# Shaping a minibinder against SdhE

The target is the FAD assembly factor SdhE from Stappiaceae, a small protein that helps attach the flavin cofactor to succinate dehydrogenase.

Target sequence: MTAENPNTAVEGPLDPRRKRILFRSTHRGIREMDILLGGFIRQHVASLEDDELDEVEAMLDIPDQELYAWMTGRTQVPAKWDTALFRRILEFRKQQVAG

The site is a helical stretch bearing the target's P16, K19, R20, L22, F23 and R24, followed by a loop with H27, R28 and G29. It mixes positive charges with nonpolar surface. The binder has 85 residues and meets the site mainly through its third helix and the loop after it.

Starting binder: PPEPPIDEEEFERAKERFKKMSKAERRRALDEAAERARRAGNRRGEERARREKRDLIEWEEEFGLPIDDKPEENFRRIFRAIYLQ

Backbone model:
Amino acid sequence: MTAENPNTAVEGPLDPRRKRILFRSTHRGIREMDILLGGFIRQHVASLEDDELDEVEAMLDIPDQELYAWMTGRTQVPAKWDTALFRRILEFRKQQVAG
Amino acid sequence: PPEPPIDEEEFERAKERFKKMSKAERRRALDEAAERARRAGNRRGEERARREKRDLIEWEEEFGLPIDDKPEENFRRIFRAIYLQ
């Protein structure tokens, strides 16, 4: 009858906004960033809340050199970016290195 | 050396024209940019244009996303590939 599913995920795993974030996260052109940020986004983008998606979109506008320096600990992350989501990304990186 | 700054007014007009092209026209524009760079001996410019074409096709075909949703920075890279080599 009806194909409408108001309380279930849309057919296919990702909506266009999340697809866009995934594309941007995996097409930065720097291998290390594609592995770190792209890996986290590939695993988690479907479950991020709207505010977290806003944070990721803003994060994607940060120059790779700067973001990578924060993620590797070469420079301290600015207070503005020291969020729960950013800490989850850092923890994801630690798991990649330990594994 | 740093890339020359983009004239924002020219960029906005070029972006809107690019969005109104057909898929084939957009891909041809990037092919033509790659060929101009190749003929000028500009290997980096040629690879930039070919990379932007591959990324455009992936966006439209594999991700199935509309051109109007493409990130602003992607349009800036396309603009540089076509007009600022």

All structures and binding effects here are computed, and none has been measured. Each step alters the working design, the best binder so far, and is compared with it.

## The third helix and the residue facing L22

Step 1. Binder F63 lies against the target's K19, L22 and F23, with a backbone hydrogen bond to K19. F75, in the fourth helix, has no lasting target contact. What does F63Y/F75W do?

Prediction: Computed binding goes up, and both changes enter the working design. Y63 keeps the same contacts and W75 stays off the target, so the interface does not explain the gain or show which change supplies it.

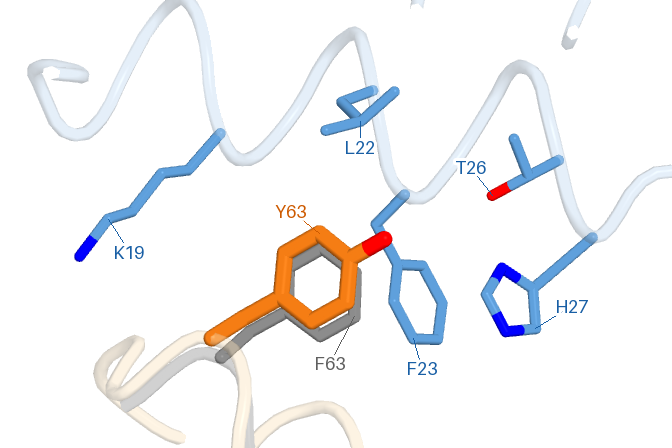
F63Y beside target K19, L22 and F23, with the old side chain gray, the new one orange and target residues blue. These views use one predicted model apiece and draw its polar contacts as dashes; the description keeps to bonds found in a majority of the models.

Step 2. Binder E58, also in the third helix, rests on target F23 and hydrogen bonds to H27, while Y63 covers K19, L22 and F23. How does E58I/Y63N fare?

Prediction: It is a far poorer predicted binder, with no reliable placement on the target. Isoleucine cannot make the side-chain hydrogen bond and asparagine lacks the broad ring; either loss could matter.

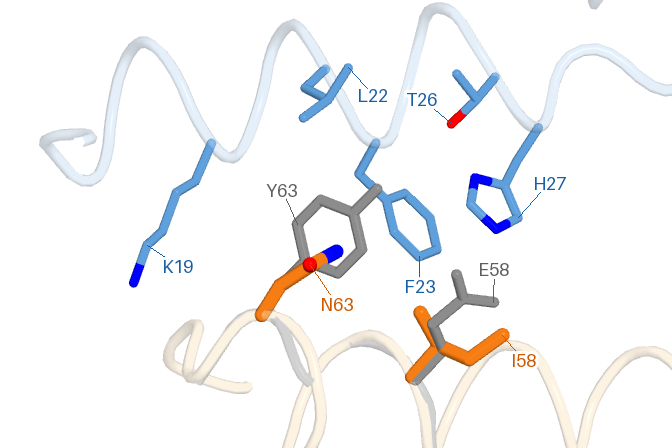
E58I/Y63N laid onto the earlier pose, near target K19, L22, F23 and H27.

Step 3. Binder L65, in the loop, touches target P16, K19 and R20, next to the patch under Y63. With basic residues so close, what comes of Y63E/L65D?

Prediction: Predicted affinity falls sharply, and the binding mode becomes uncertain. Lysine and arginine have long hydrocarbon stems, and covering these probably matters more here than matching their charges.

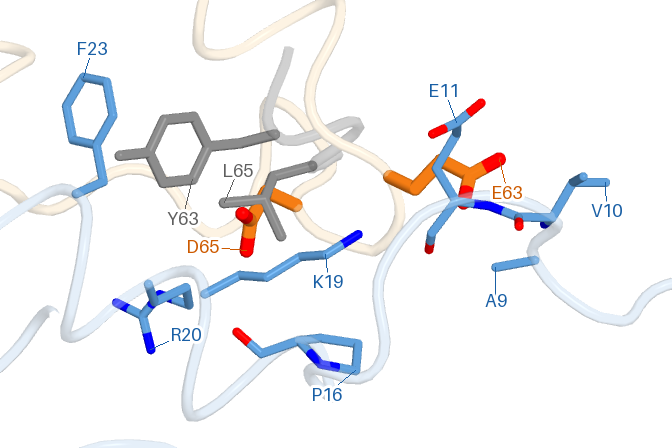
Y63E/L65D laid onto the earlier pose, near target P16, K19, R20 and F23.

Step 4. What if the same binder pair, spanning the target from P16 to F23, becomes uncharged threonines in Y63T/L65T?

Prediction: This is computed to be very unfavorable, with no dependable pose. Added charge is therefore not the only way to upset this pair, and threonine may be too small and polar to cover the patch.

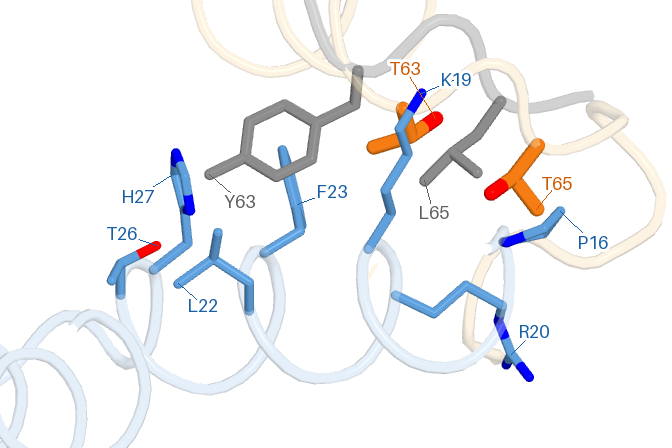
Y63T/L65T laid onto the earlier pose, near target P16, K19, R20, L22 and F23.

Step 5. Binder W59 lies on target R20 and F23, beside E58 with its hydrogen bond to H27. What follows from E58N/W59D?

Prediction: Computed binding drops steeply, and the binder finds no convincing position. Aspartate likely cannot replace a large ring against F23, though the shorter reach of N58 may contribute.

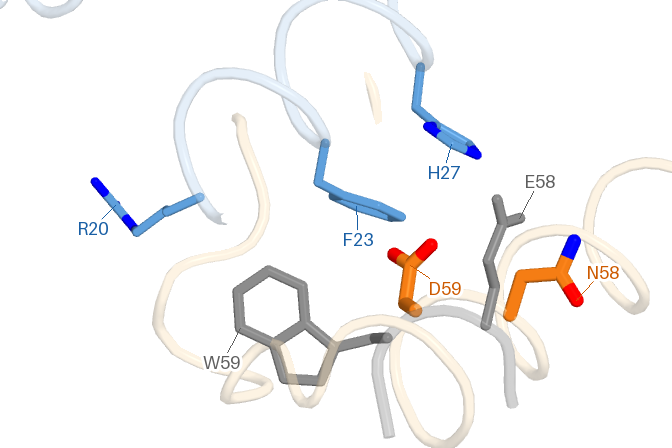
E58N/W59D near target R20, F23 and H27.

## The loop and its neighbors

Step 6. Binder D69, in the loop, makes a hydrogen bond with target R20 that involves the backbone. What is the effect of D69T?

Prediction: The change is predicted to be deleterious. The binder adopts a different pose, with T69 against target R24 and without the bond to R20. Aspartate may support the loop shape that presents that bond.

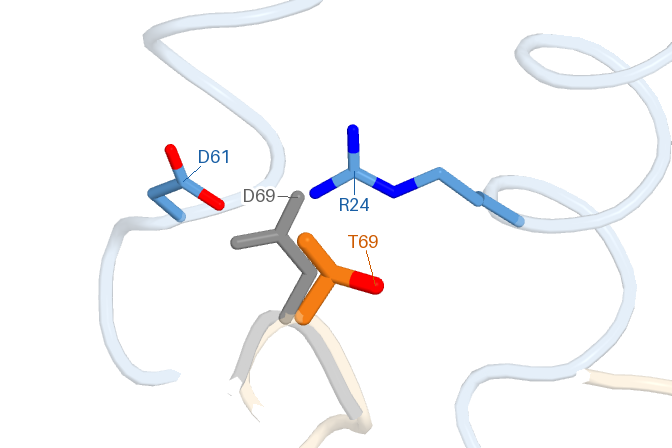
D69T near target R24 and D61, with the old binder laid onto the new pose.

Step 7. Binder P71, further along the loop, sits against target R24. How does P71H compare?

Prediction: Predicted affinity falls a long way, and no pose is trustworthy. Proline restricts the backbone and offers a compact nonpolar surface, so histidine may loosen the loop or fit poorly beside the arginine.

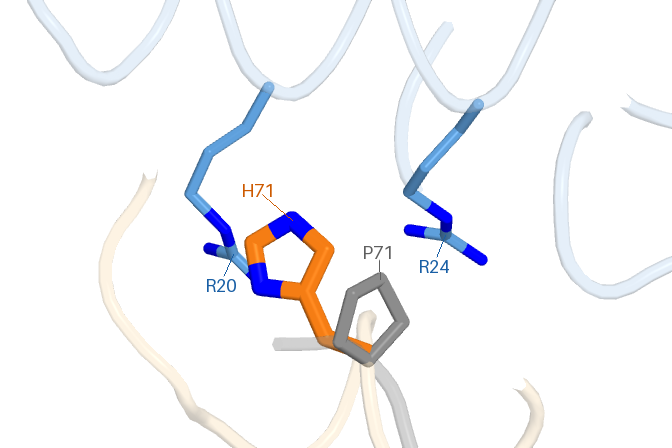
P71H laid onto the earlier pose, near target R20 and R24.

Step 8. Binder E58 meets target F23 and H27, and L65 meets P16, K19 and R20. What happens when E58Q/L65F puts an amide at one and a ring at the other?

Prediction: The variant is a much poorer predicted binder. Q58 keeps the hydrogen bond but leaves F23, F65 touches the same residues as leucine, and binder W59 slips off R20. These modest shifts hardly account for so large a drop; the ring's bulk or the lost charge may be involved.

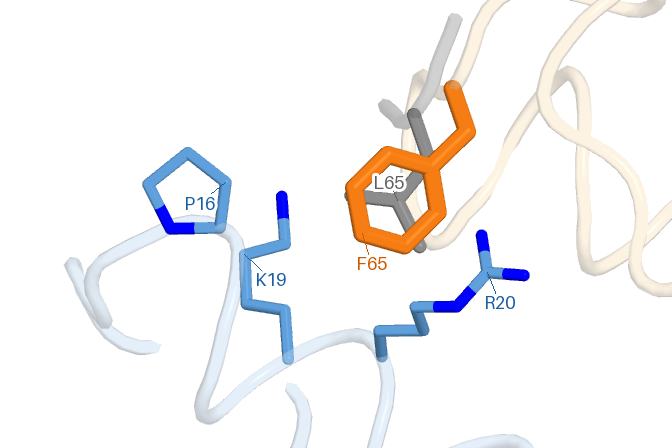
L65F against target P16, K19 and R20.

## The fourth helix and the target's H27

Step 9. Binder R77, in the fourth helix, only grazes target H27. What does R77S bring?

Prediction: Predicted affinity rises, and S77 is carried forward. Serine makes no steady contact with the target. Removing a long, positive side chain near a basic surface may ease repulsion, though the contacts do not establish this.

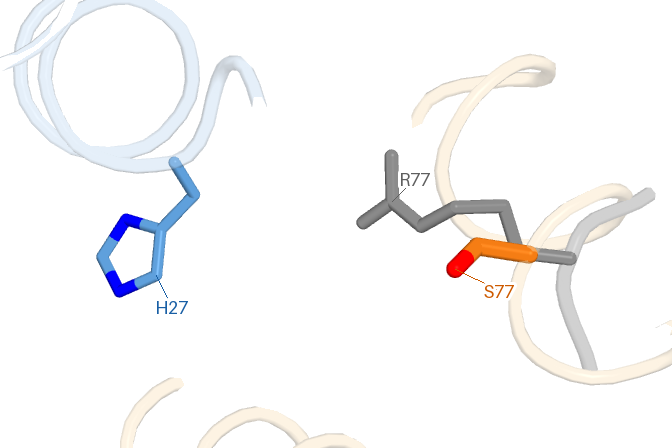
R77S near target H27.

Step 10. Binder E73, in the same helix, forms a salt bridge with target R24, while L65 covers P16, K19 and R20. Where does L65N/E73R lead?

Prediction: Computed binding goes down heavily, leaving no well-defined complex. Arginine would turn an attraction to R24 into repulsion, and asparagine removes nonpolar cover. Either could be responsible.

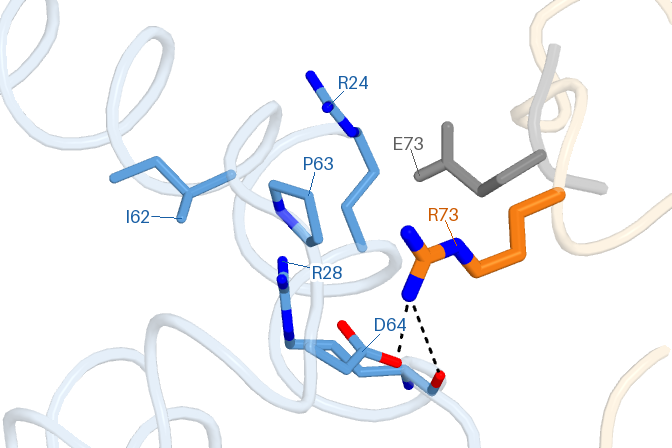
E73R near target R24 and R28.

Step 11. Binder D55, in the third helix, leans on target H27, and N74, in the fourth, just brushes F23. What is the result of D55Q/N74Y?

Prediction: The pair is computed to be unfavorable. Q55 stays on H27, while Y74 lies against target F23, R24 and H27 and hydrogen bonds to the backbone of the latter two. Binder E58 comes off F23. The contacts give no clear cause, and they show that a richer set need not improve the prediction.

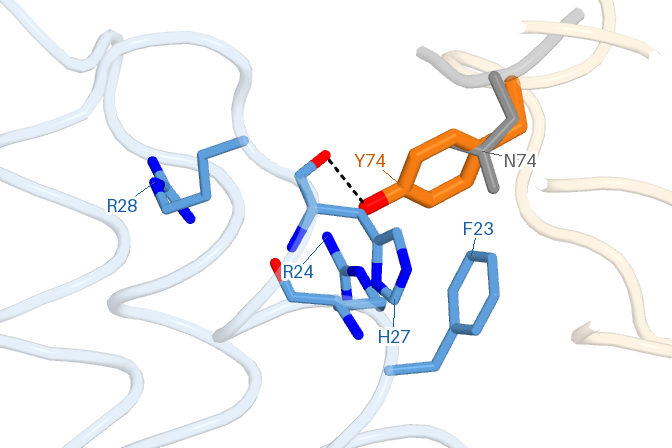
N74Y among target F23, R24, H27 and R28.

Step 12. Binder D55 still rests on target H27, and F79, in the fourth helix, has no persistent target contact. How about D55W/F79Y?

Prediction: This is a better predicted binder and becomes the working design. W55 spans target H27 and G29, and binder Y63 now reaches H27 too, while Y79 stays clear. The gain comes even though binder E58 leaves F23 and E73 nears the like-charged target D61. A broad ring over the target's loop is a plausible reason, but its effect is not separated from that of Y79.

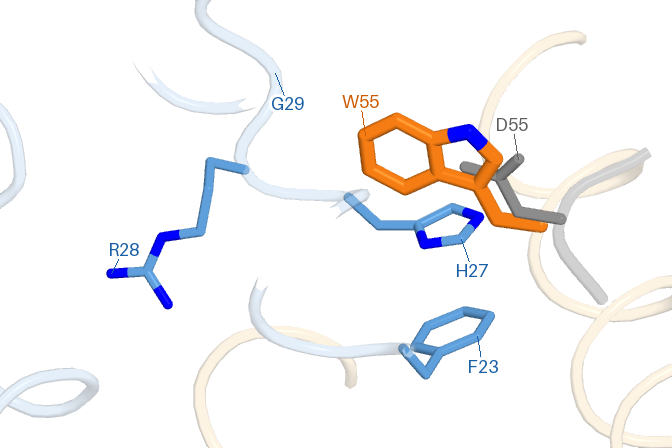
D55W beside target H27, R28 and G29.

## The face around the target's F23

Step 13. Binder L65 contacts target P16, K19 and R20, and the loop residue K70 only skims R20 and F23. What does L65I/K70H do?

Prediction: The pair is predicted to be neutral and is not kept. I65 retains K19 and R20 but gives up P16, while binder H70 and P71 settle against F23. Isoleucine may be similar enough to leucine to serve, or small gains and losses may cancel.

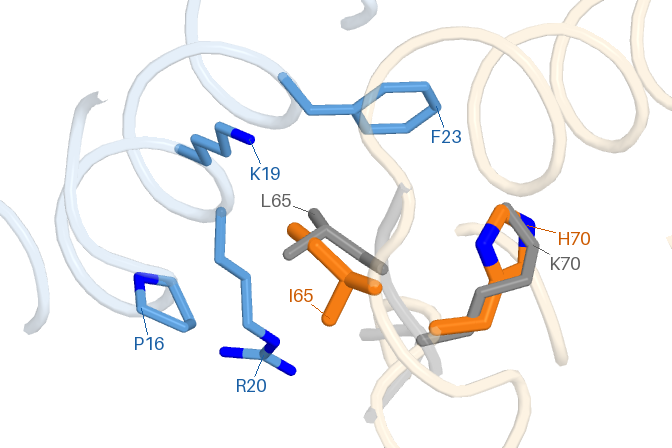
L65I/K70H near target P16, K19, R20 and F23.

Step 14. Binder Y63 now touches target K19, L22, F23 and H27, and N74 sits at the fringe of F23. How does Y63R/N74Q turn out?

Prediction: Predicted affinity plunges, and the placement is unreliable. Arginine is large, but it lacks an aromatic ring and brings positive charge toward K19. That seems the likelier cause, though Q74 may share in it.

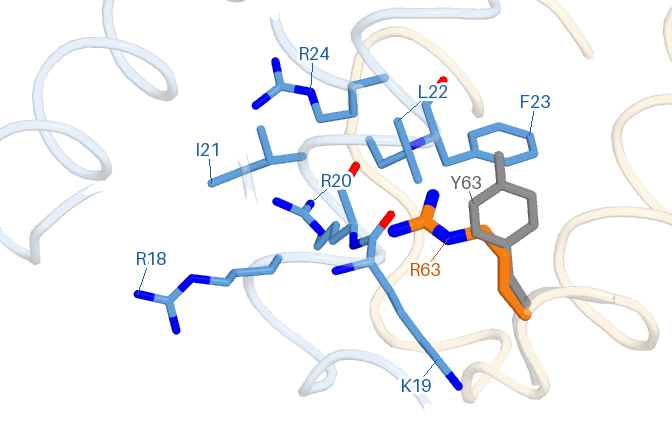
Y63R laid onto the earlier pose, near target K19, L22 and F23.

Step 15. Binder W55 covers target H27 and G29, while E58 both touches H27 and hydrogen bonds to it. What comes of shortening them with W55A/E58D?

Prediction: This is predicted to be strongly deleterious. Both residues still touch H27 and D58 keeps the hydrogen bond, but the G29 contact goes, as does the bond from binder D69 to target R20. Shorter side chains may shift the binder enough to disturb its loop.

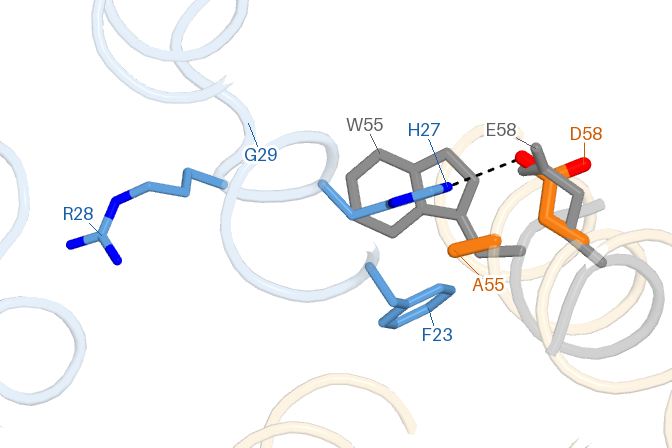
W55A/E58D near target F23, H27 and G29.

Step 16. Binder W59 lies on target R20 and F23, and Y63 on K19, L22, F23 and H27. What happens with phenylalanine at both, W59F/Y63F?

Prediction: Computed binding is about unchanged, and the working design stands. F59 keeps F23 but loses R20. F63 retains the tyrosine's packing and makes a backbone hydrogen bond to K19. The rings seem to matter more than their polar groups.

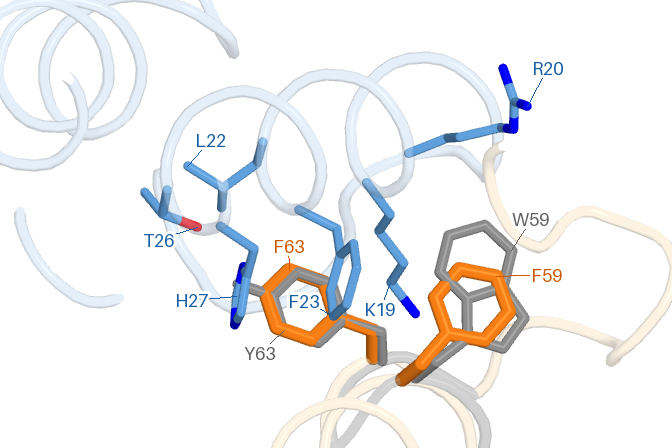
W59F/Y63F near target K19, R20, L22, F23 and H27.

## What the target favors

The best design is the one from step 12, carrying D55W/F63Y/F75W/R77S/F79Y. It is a far better predicted binder than the start, and its interface is modelled with confidence.

Final binder: PPEPPIDEEEFERAKERFKKMSKAERRRALDEAAERARRAGNRRGEERARREKRWLIEWEEEYGLPIDDKPEENWRSIYRAIYLQ

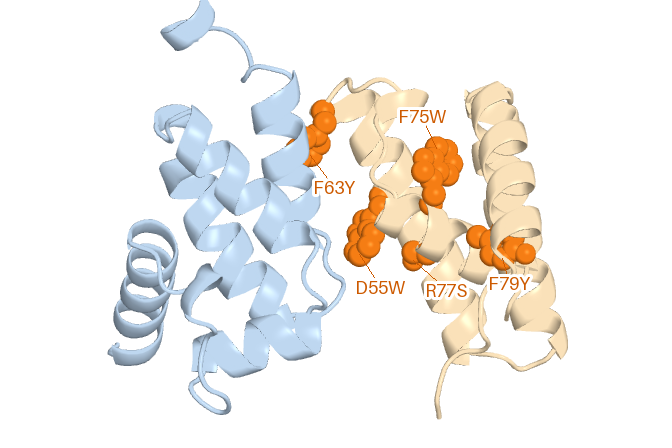
The final complex, with the target pale blue, the binder pale orange and side chains that differ from the start as orange spheres.

The predictions favor aromatic rings along the binder's third helix: tryptophan at 55 over target H27 and G29, tryptophan or phenylalanine at 59 on F23, and tyrosine or phenylalanine at 63 across K19, L22, F23 and H27. Binder position 65 suits leucine, or perhaps isoleucine, against K19 and R20. Most of this evidence comes from paired changes, so individual contributions remain uncertain.

Around that core, the predictions favor keeping binder E58 bonded to target H27, D69 bonded to R20, P71 against R20 and R24, and E73 in salt bridges with R24 and R28. At binder position 77, serine is preferred to arginine.

They argue against small polar or charged replacements at binder positions 59, 63 and 65, even acids facing the target's basic residues. Added positive charge near the site and a reworked loop at 69 or 71 are also disfavored, and extra contacts alone do not guarantee stronger predicted binding.